Interviewer: What surface does this antibody Fv cover on its target, a lipid/polyisoprenoid-binding YceI-like domain-containing protein from Bacteroidota?

Designer: It covers a stretch of strands and adjoining loops, where acidic side chains mix with arginines, tyrosines and a leucine. All structures and binding effects here come from computation, not measurement.

Interviewer: The target sequence is: MNFTWIIALIGLTFGQLSDTKLYEVDKGSVYFRSDAPLELIEASSTELKGLINAEERTFAFSVPMSSFEGFNSPLQRVHFNENYMESKQYPNATFSGKIIENIDFTKDGLYTVRAKGQLNVHGIKRERIIRSELQVEEGQIEVRADFTVLLAEHDISIPKIVHQKIAEEIAVEIRAVFLPKTP

The starting design is: VH: QVQLVQSGAEVKKPGSSVKVSCKASGGSFRNFPFSWVRQAPGQGLEWMGGIIPPSGTTNYAQKFQGRVTITADESTSTAYMELSSLRSEDTAVYYCARLRLSFPFGSSRKIFTMYIWGQGTTVTVSS VL: QSALTQPASVSASPGQSITISCTGTSSDTGLWDYVSWYQQHPGKAPKLLIFDANKRPSGVSHRFSGSKSGNTASLTISGLQAEDEADYYCASYNSNDHTVFGTGTKVTVL

Predicted structure:
């Protein structure tokens, strides 16, 4: 829905880049799983967007909440967007910050890094340090990150009637391929 | 493009040891995991073990545990495999391979694929 | 851990398609998402053809494709050519994340 807004925010964040090596998501996906005693809920999005500034070691990711597909029913997707995420008011989840380790993205290899930044879910920002695997090969950066999100930390309450069907801690998996952004 | 160049053929006596080298060029050696695979004459491929730099974590097939030592020297961009207490059945071509991490959803396992291979080193064990 | 089972040989005429199966004793079907396939010409090192069950590395012909179903993975070679005559190995992983190769398949182009 707000891809233009996402692009504008990313562009403003990186608007002073002229000759800096910039990488953009070519293929990116987010998957989440709520594994509760009475119900397993899974959904994924293929609309993850993101940028990495290799020289400054900064990054920004964004995913539209309305882009998640799956769920156990169409009604469950509606409740996700309307009741829990409030996607009209908070259309995107974001994560932006800096890669702690000083790595050289021009050198092929497998790197384990810590991405430190602000995770904005449901309009609530929390600082997170997310361990990520980066595989650099022939100008590509492939990213893997698996982490959890506590719903209470993002002001998402679980009604008592469904508390055994929605997990308090949500497993999240990110997979992305970044390519150099051509001048 | 990374290339792997292995040391030359060796002829060894039973009971001795062999150390095969694998030099990487054309890319960063640091943070590259490696595996060693052998192939006896007329036989299939047999995984021996691997190493993950810079931690140096090694993982060996049970068959070779206690006889194989896999190391890496980042200063020379060279991986090594040493096999001790050689027997005639250790006659084989020994390959090194640079590994690539697999990133499928739904798994936290670190699974590696052998995507670049050395040319092989023939080791002959005979009396 | 037993080697993965492959047919010992497969042959076909140029232009035909062949499929090579790779079957294991399944205790962890998730590991079939990681199956890789290698081509080996006589006297040469193996070459990666397929990884993660169905992905091709850069420079590998689209004539090679991979698939999986249950505890079986398959490599398909379409439009068979003379240079495809080689040995082919699948690989997967055991519960200790050790690589387990298949028994190998010799492909003969008639």
């Amino acid at each position: 829905m707000n891809f233009t807004w996402i692009i504008a925010l990313i562009g403003l964040t990186f608007g002073q880049l002229s000759d800096t090596k910039l990488y953009e998501v070519d293929k990116g996906s987010v998957y989440f799983r709520s594994d509760a005693p009475l119900e397993l809920i899974e959904a994924s999005s293929t609309e993850l967007k993101g940028l990495i500034n290799a020289e400054e070691r900064t990054f920004a990711f964004s995913v539209p909440m309305s882009s998640f597909e799956g769920f156990n029913s169409p009604l469950q997707r509606v409740h996700f967007n309307e009741n829990y995420m409030e996607s009209k008011q908070y259309p995107n989840a974001t994560f932006s910050g800096k890669i702690i380790e000083n790595i050289d993205f021009t050198k092929d290899g497998l790197y384990t890094v810590r991405a430190k930044g602000q995770l904005n879910v449901h309009g609530i920002k929390r600082e997170r340090i997310i361990r990520s695997e980066l595989q650099v090969e022939e100008g590509q950066i492939e990213v893997r990150a698996d982490f959890t999100v506590l719903l209470a930390e993002h002001d998402i309450s679980i009604p008592k009637i469904v508390h055994q069907k929605i997990a308090e801690e949500i497993a999240v998996e990110i997979r992305a391929v970044f390519l150099p952004k051509t001048p | 493009q990374v290339q792997l160049v292995q040391s030359g053929a060796e002829v060894k006596k039973p009971g001795s040891s062999v150390k095969v080298s694998c030099k990487a060029s054309g890319g960063s050696f640091r943070n590259f995991p490696f595996s060693w695979v052998r192939q006896a004459p007329g036989q299939g491929l047999e995984w021996m073990g691997g190493i993950i730099p810079p931690s140096g974590t090694t993982n060996y097939a049970q068959k070779f545990q206690g006889r194989v030592t896999i190391t890496a020297d980042e200063s020379t961009s060279t991986a090594y495999m040493e096999l001790s207490s050689l027997r005639s059945e250790d006659t084989a071509v020994y390959y090194c391979a640079r590994l690539r991490l697999s990133f499928p959803f739904g798994s936290s396992r670190k699974i590696f694929t052998m995507y670049i291979w050395g040319q092989g080193t023939t080791v002959t064990v005979s009396s | 851990q037993s080697a993965l089972t492959q047919p010992a040989s497969v042959s076909a005429s140029p232009g035909q398609s062949i499929t090579i199966s790779c079957t294991g004793t399944s205790s962890d079907t998730g590991l079939w998402d990681y199956v890789s396939w290698y081509q080996q010409h006589p006297g040469k090192a193996p070459k990666l053809l397929i990884f993660d069950a169905n992905k091709r590395p850069s420079g590998v012909s689209h004539r090679f494709s991979g698939s999986k179903s249950g505890n079986t993975a398959s490599l398909t070679i379409s439009g068979l050519q003379a240079e495809d005559e080689a040995d082919y190995y699948c690989a997967s992983y055991n519960s200790n994340d050790h690589t387990v190769f298949g028994t190998g398949t010799k492909v003969t182009v008639l």

H: and L: mark the binder's heavy and light chains, numbered sequentially, and unprefixed residues are the target's. The first trial puts lysine in place of H:Arg100 and tryptophan in place of H:Leu101. What happens?

Designer: The pair is predicted to diminish binding, with no reliable pose. In the starting design's CDR-H3, H:Arg100 forms salt bridges with Glu137 and Glu142, while H:Leu101 rests against Leu110. Shorter reach or extra bulk could be responsible.

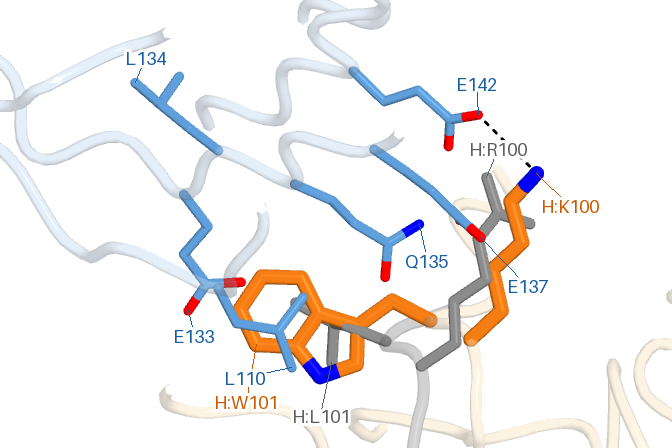
Lysine at H:100 and tryptophan at H:101 near Leu110, Glu137 and Glu142, with old side chains gray, new ones orange and target residues blue. Only one of the repeated predictions is pictured each time, with dashes for its possible hydrogen bonds; a bond that most other predictions lack is treated as absent in the text.

Interviewer: What about valine in place of H:Pro33, in CDR-H1?

Designer: The modelled interaction gets much stronger, making this the current lead. Proline has no steady contact, and valine only grazes Leu110. But H:Ser28 gains a backbone hydrogen bond with Asp108 and H:Asn31 settles against Leu110, while H:Phe32 leaves Asp108. Removing proline's constraint may let the loop sit better.

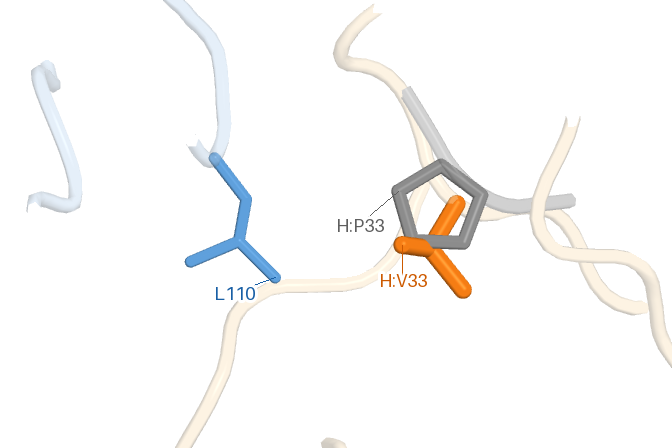
Valine at H:33 beside Leu110.

Interviewer: And leucine in place of H:Asn31, tryptophan in place of H:Phe105 and proline in place of H:Ser107?

Designer: That is expected to be a much weaker binder, with uncertain placement. In the current lead, H:Asn31 lies along Gly109 to Tyr111, H:Phe105 fits against Ser29, Tyr31, Glu173 and Arg175, and H:Ser107 brushes Arg144. Bulk or a stiffened backbone might disturb these fits.

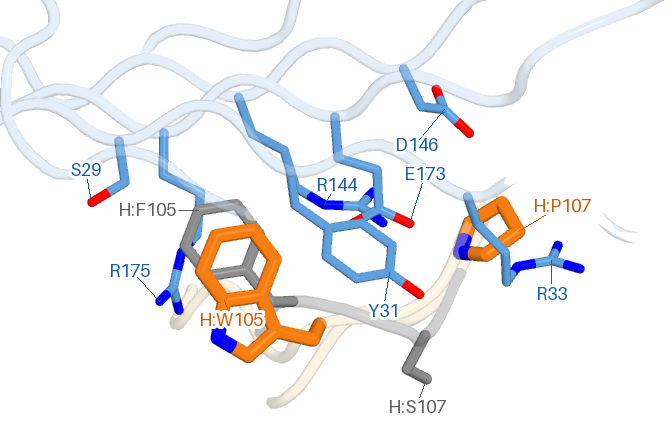
Tryptophan at H:105 and proline at H:107 near Tyr31, Arg144 and Arg175.

Interviewer: How does asparagine in place of H:Pro104 fare?

Designer: It is predicted to diminish binding. The backbone hydrogen bond to Arg175 survives, but CDR-H1 shifts: H:Arg30 gains contacts while H:Asn31 and H:Phe32 leave Gly109. Proline may help by holding CDR-H3 in shape.

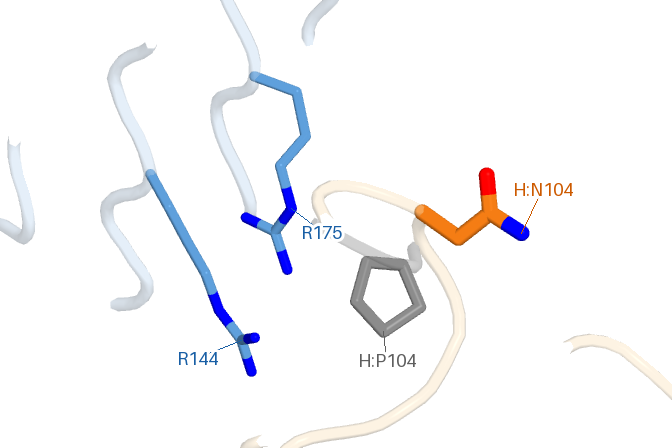
Asparagine at H:104 near Arg144 and Arg175.

Interviewer: Suppose we have lysine in place of both H:Leu101 and H:Tyr115, and valine in place of L:Thr29?

Designer: Together they are predicted to boost binding, and become the current lead. H:Lys101 keeps leucine's contacts and adds a salt bridge to Glu133, despite the like charge of nearby Arg144. H:Lys115 pairs with Glu137 and Glu138, which tyrosine only skims. Position L:29 has no steady contact either way, and the H:Ser28 hydrogen bond is lost. Charge matching plausibly helps, though this trial cannot divide the credit.

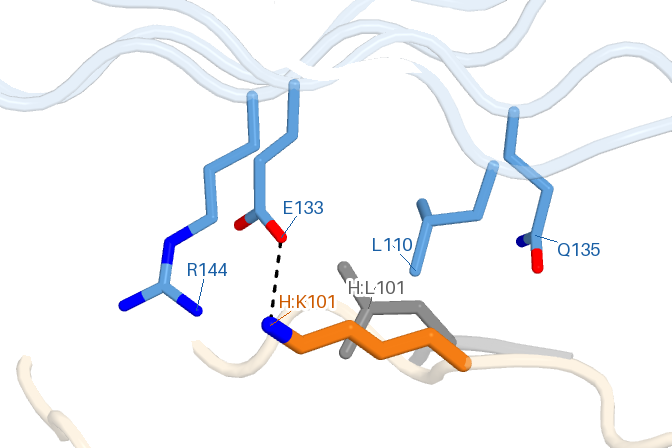
Lysine at H:101 near Leu110, Glu133, Gln135 and Arg144.

Interviewer: What of serine in place of H:Arg100 and arginine in place of H:Phe103?

Designer: The modelled interaction gets far weaker, and no dependable pose emerges. Serine cannot reproduce the salt bridges to Glu137 and Glu142. H:Phe103 lies across Leu110, Val143, Arg144 and their neighbours, where another positive charge may be unwelcome.

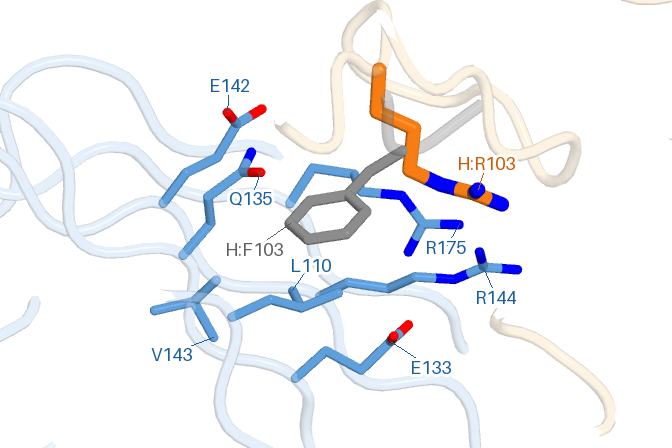
Arginine at H:103, overlaid on the earlier pose, near Leu110, Glu142 and Arg144.

Interviewer: Take valine in place of H:Arg98, with tyrosine in place of both H:Phe103 and H:Phe105.

Designer: A much weaker binder is expected, and its position is unclear. Valine cannot keep the salt bridge from H:Arg98 to Glu137, and each tyrosine adds a hydroxyl to a closely packed ring. Their separate effects are unknown.

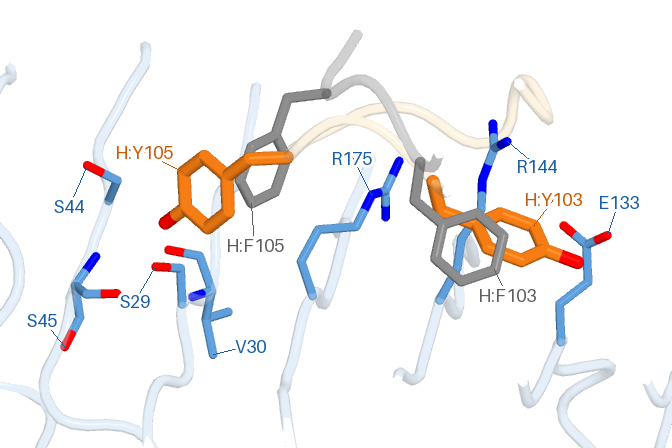
Tyrosines at H:103 and H:105, overlaid on the earlier pose, near Ser29, Glu133 and Arg175.

Interviewer: What does asparagine in place of H:Phe32 do?

Designer: The modelled interaction gets weaker. Phenylalanine presses against Asp108 and Gly109, which the smaller, polar asparagine hardly reaches. H:Ser28 regains its hydrogen bond, but that apparently cannot replace the ring's packing.

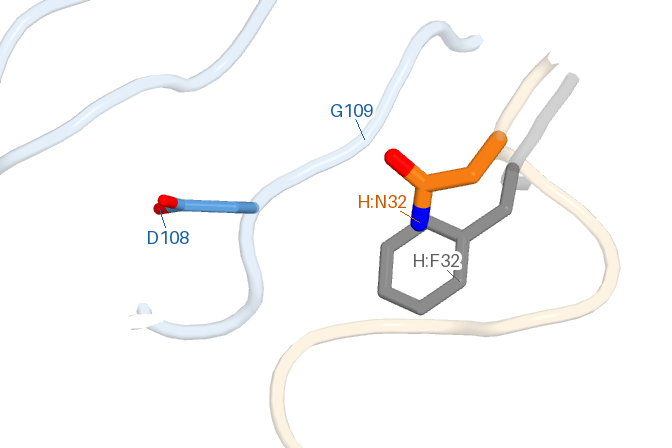
Asparagine at H:32 beside Asp108 and Gly109.

Interviewer: And valine in place of H:Pro53, in CDR-H2?

Designer: Predicted binding is about the same, so the current lead stays. Neither residue steadily touches the target. The H:Arg98 salt bridge disappears, suggesting it is not essential by itself.

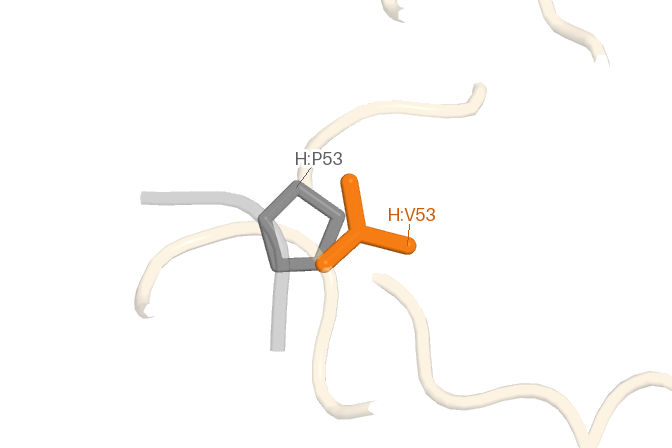
Valine at H:53, with no target residue close enough to draw.

Interviewer: How about threonine in place of H:Val33, glutamate in place of H:Lys101 and glycine in place of H:Ser108?

Designer: These mutations are predicted to diminish binding sharply, leaving the pose unresolved. H:Val33 and H:Ser108 touch Leu110 and Arg144, respectively, only lightly. Glutamate would face Glu133 with a like charge, making it a plausible but unproven cause.

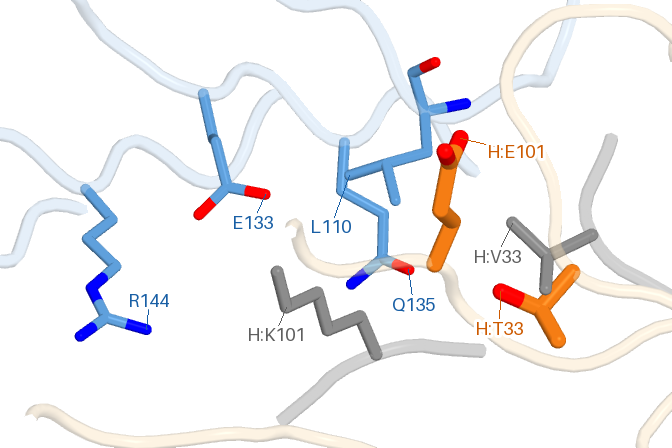
Glutamate at H:101 and threonine at H:33, overlaid on the earlier pose, near Leu110 and Glu133.

Interviewer: What happens with leucine in place of H:Lys101?

Designer: The modelled interaction gets much weaker. Leucine retains the Leu110 contact and the backbone bond to Gln135, but loses the Glu133 salt bridge. H:Arg98 also releases Glu137, and H:Phe103 leaves Leu110. This lone reversal shows that lysine matters in the current lead, probably through its charge.

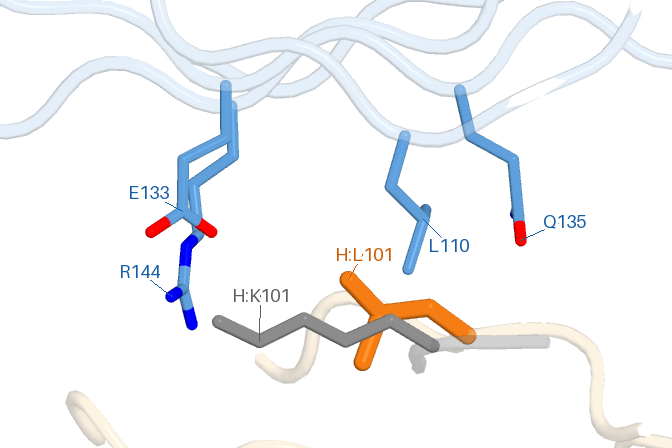
Leucine at H:101 near Leu110, Glu133 and Gln135.

Interviewer: Consider methionine in place of H:Pro54 and leucine in place of H:Met114.

Designer: This is expected to be a stronger binder, and becomes the current lead. Neither position steadily contacts the target, before or after. However, H:Ser28 bonds to Asp108 again and meets Tyr111, while H:Asn31 returns to Leu110. The benefit seems indirect and could come from either mutation.

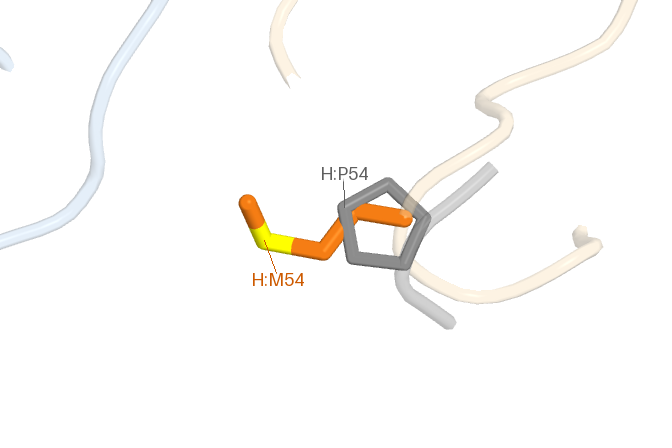
Methionine at H:54, with no target residue close enough to draw.

Interviewer: And glycine in place of H:Ser107?

Designer: The modelled interaction is essentially unchanged, so serine stays. The hydrogen bond to Arg144 uses the backbone, which glycine supplies equally well.

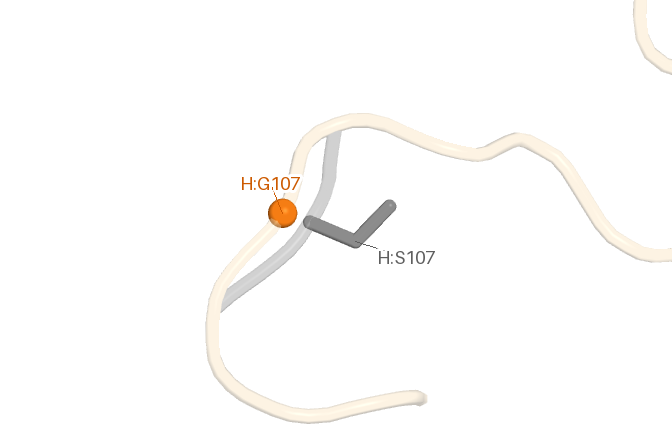
Glycine at H:107, with no target residue close enough to draw.

Interviewer: What about tyrosine in place of both H:Phe103 and H:Phe105, with arginine in place of H:Gly106?

Designer: The combination is predicted to diminish binding. H:Tyr103 gains a hydrogen bond to Glu133 but loses Leu110, Gln135 and Val143, and H:Tyr105 retains only Arg175. H:Arg106 keeps the backbone bond to Glu173, touches Tyr31 and pairs with Glu42. The new polar contacts seem not to repay the lost packing.

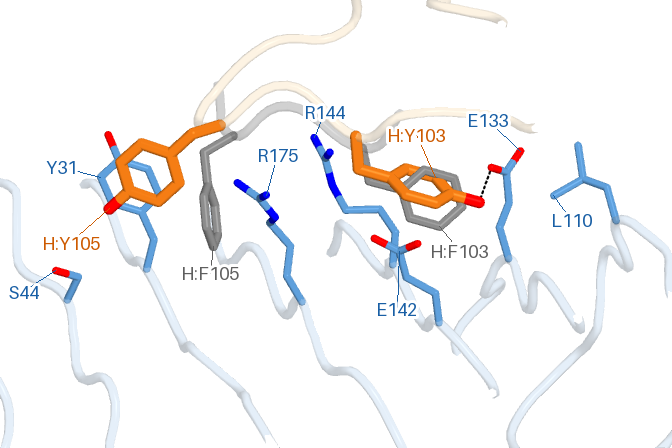
Tyrosines at H:103 and H:105 near Tyr31, Glu133 and Arg175.

Interviewer: Now take glycine in place of H:Arg100, leucine in place of H:Gly106 and alanine in place of H:Lys115.

Designer: The modelled interaction gets far weaker, with no trustworthy pose. Glycine and alanine cannot supply the old salt bridges to Glu137, Glu138 and Glu142. Leucine might also crowd the loop where H:Gly106 bonds to Glu173.

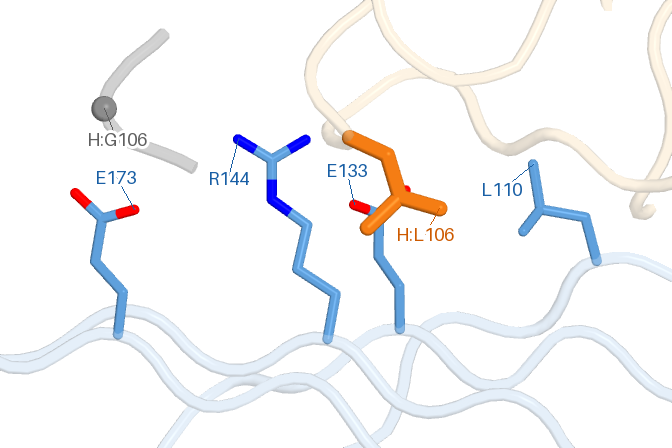
Leucine at H:106, overlaid on the earlier pose, near Arg144 and Glu173.

Interviewer: How do valine in place of H:Asn31, histidine in place of H:Arg98 and arginine in place of L:Ser58 fare?

Designer: They are predicted to diminish binding greatly, and the placement is doubtful. Each alters a contact: H:Asn31 with the backbone of Leu110, H:Arg98 with Glu137, and L:Ser58 with Glu138. Branched valine may fit poorly and histidine is mostly uncharged, but no single cause is established.

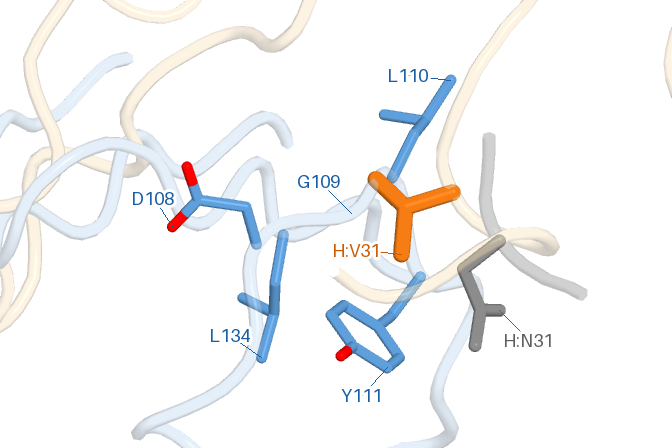
Valine at H:31, overlaid on the earlier pose, near Gly109, Leu110 and Tyr111.

Interviewer: And lysine in place of H:Gly27, leucine in place of H:Phe32 and glycine in place of H:Arg100?

Designer: That is expected to be a far weaker binder, without a credible pose. H:Gly27 skims Lys107 and Asp108, so lysine would meet mixed charges. Leucine removes the ring over Gly109, and glycine the charge facing Glu137 and Glu142. Every variant lacking H:Arg100 is predicted to suffer, though each carries other mutations.

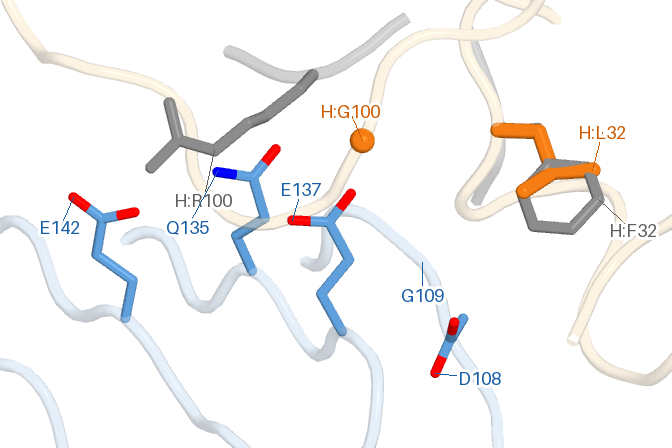
Glycine at H:100 and leucine at H:32, overlaid on the earlier pose, near Gly109, Glu137 and Glu142.

Interviewer: Which design comes out best overall?

Designer: The one that carries forward H:Val33, H:Met54, H:Lys101, H:Leu114, H:Lys115 and L:Val29. It is expected to be a much stronger binder than the start, and its interface is modelled with confidence.

Its sequence is: VH: QVQLVQSGAEVKKPGSSVKVSCKASGGSFRNFVFSWVRQAPGQGLEWMGGIIPMSGTTNYAQKFQGRVTITADESTSTAYMELSSLRSEDTAVYYCARLRKSFPFGSSRKIFTLKIWGQGTTVTVSS VL: QSALTQPASVSASPGQSITISCTGTSSDVGLWDYVSWYQQHPGKAPKLLIFDANKRPSGVSHRFSGSKSGNTASLTISGLQAEDEADYYCASYNSNDHTVFGTGTKVTVL

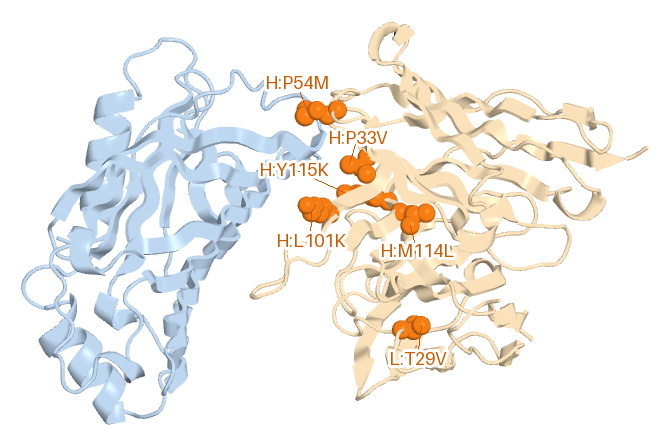
The whole final complex, with the target pale blue, the binder pale orange and side chains differing from the start as orange spheres.

Interviewer: So what does this target want from a binder?

Designer: The predictions favor positive side chains facing its glutamates, most clearly lysine at H:101 for Glu133, with H:Arg100 and H:Lys115 covering Glu137, Glu138 and Glu142. They favor phenylalanines at H:103 and H:105 lying against the strands, and proline at H:104, in a loop whose backbone bonds to Arg144, Glu173 and Arg175. In CDR-H1, they favor valine over proline at H:33, with H:Ser28, H:Asn31 and an aromatic H:Phe32 along Asp108 to Tyr111. They argue against removing or reversing those positive charges, and against trading snug ring packing for polar contacts.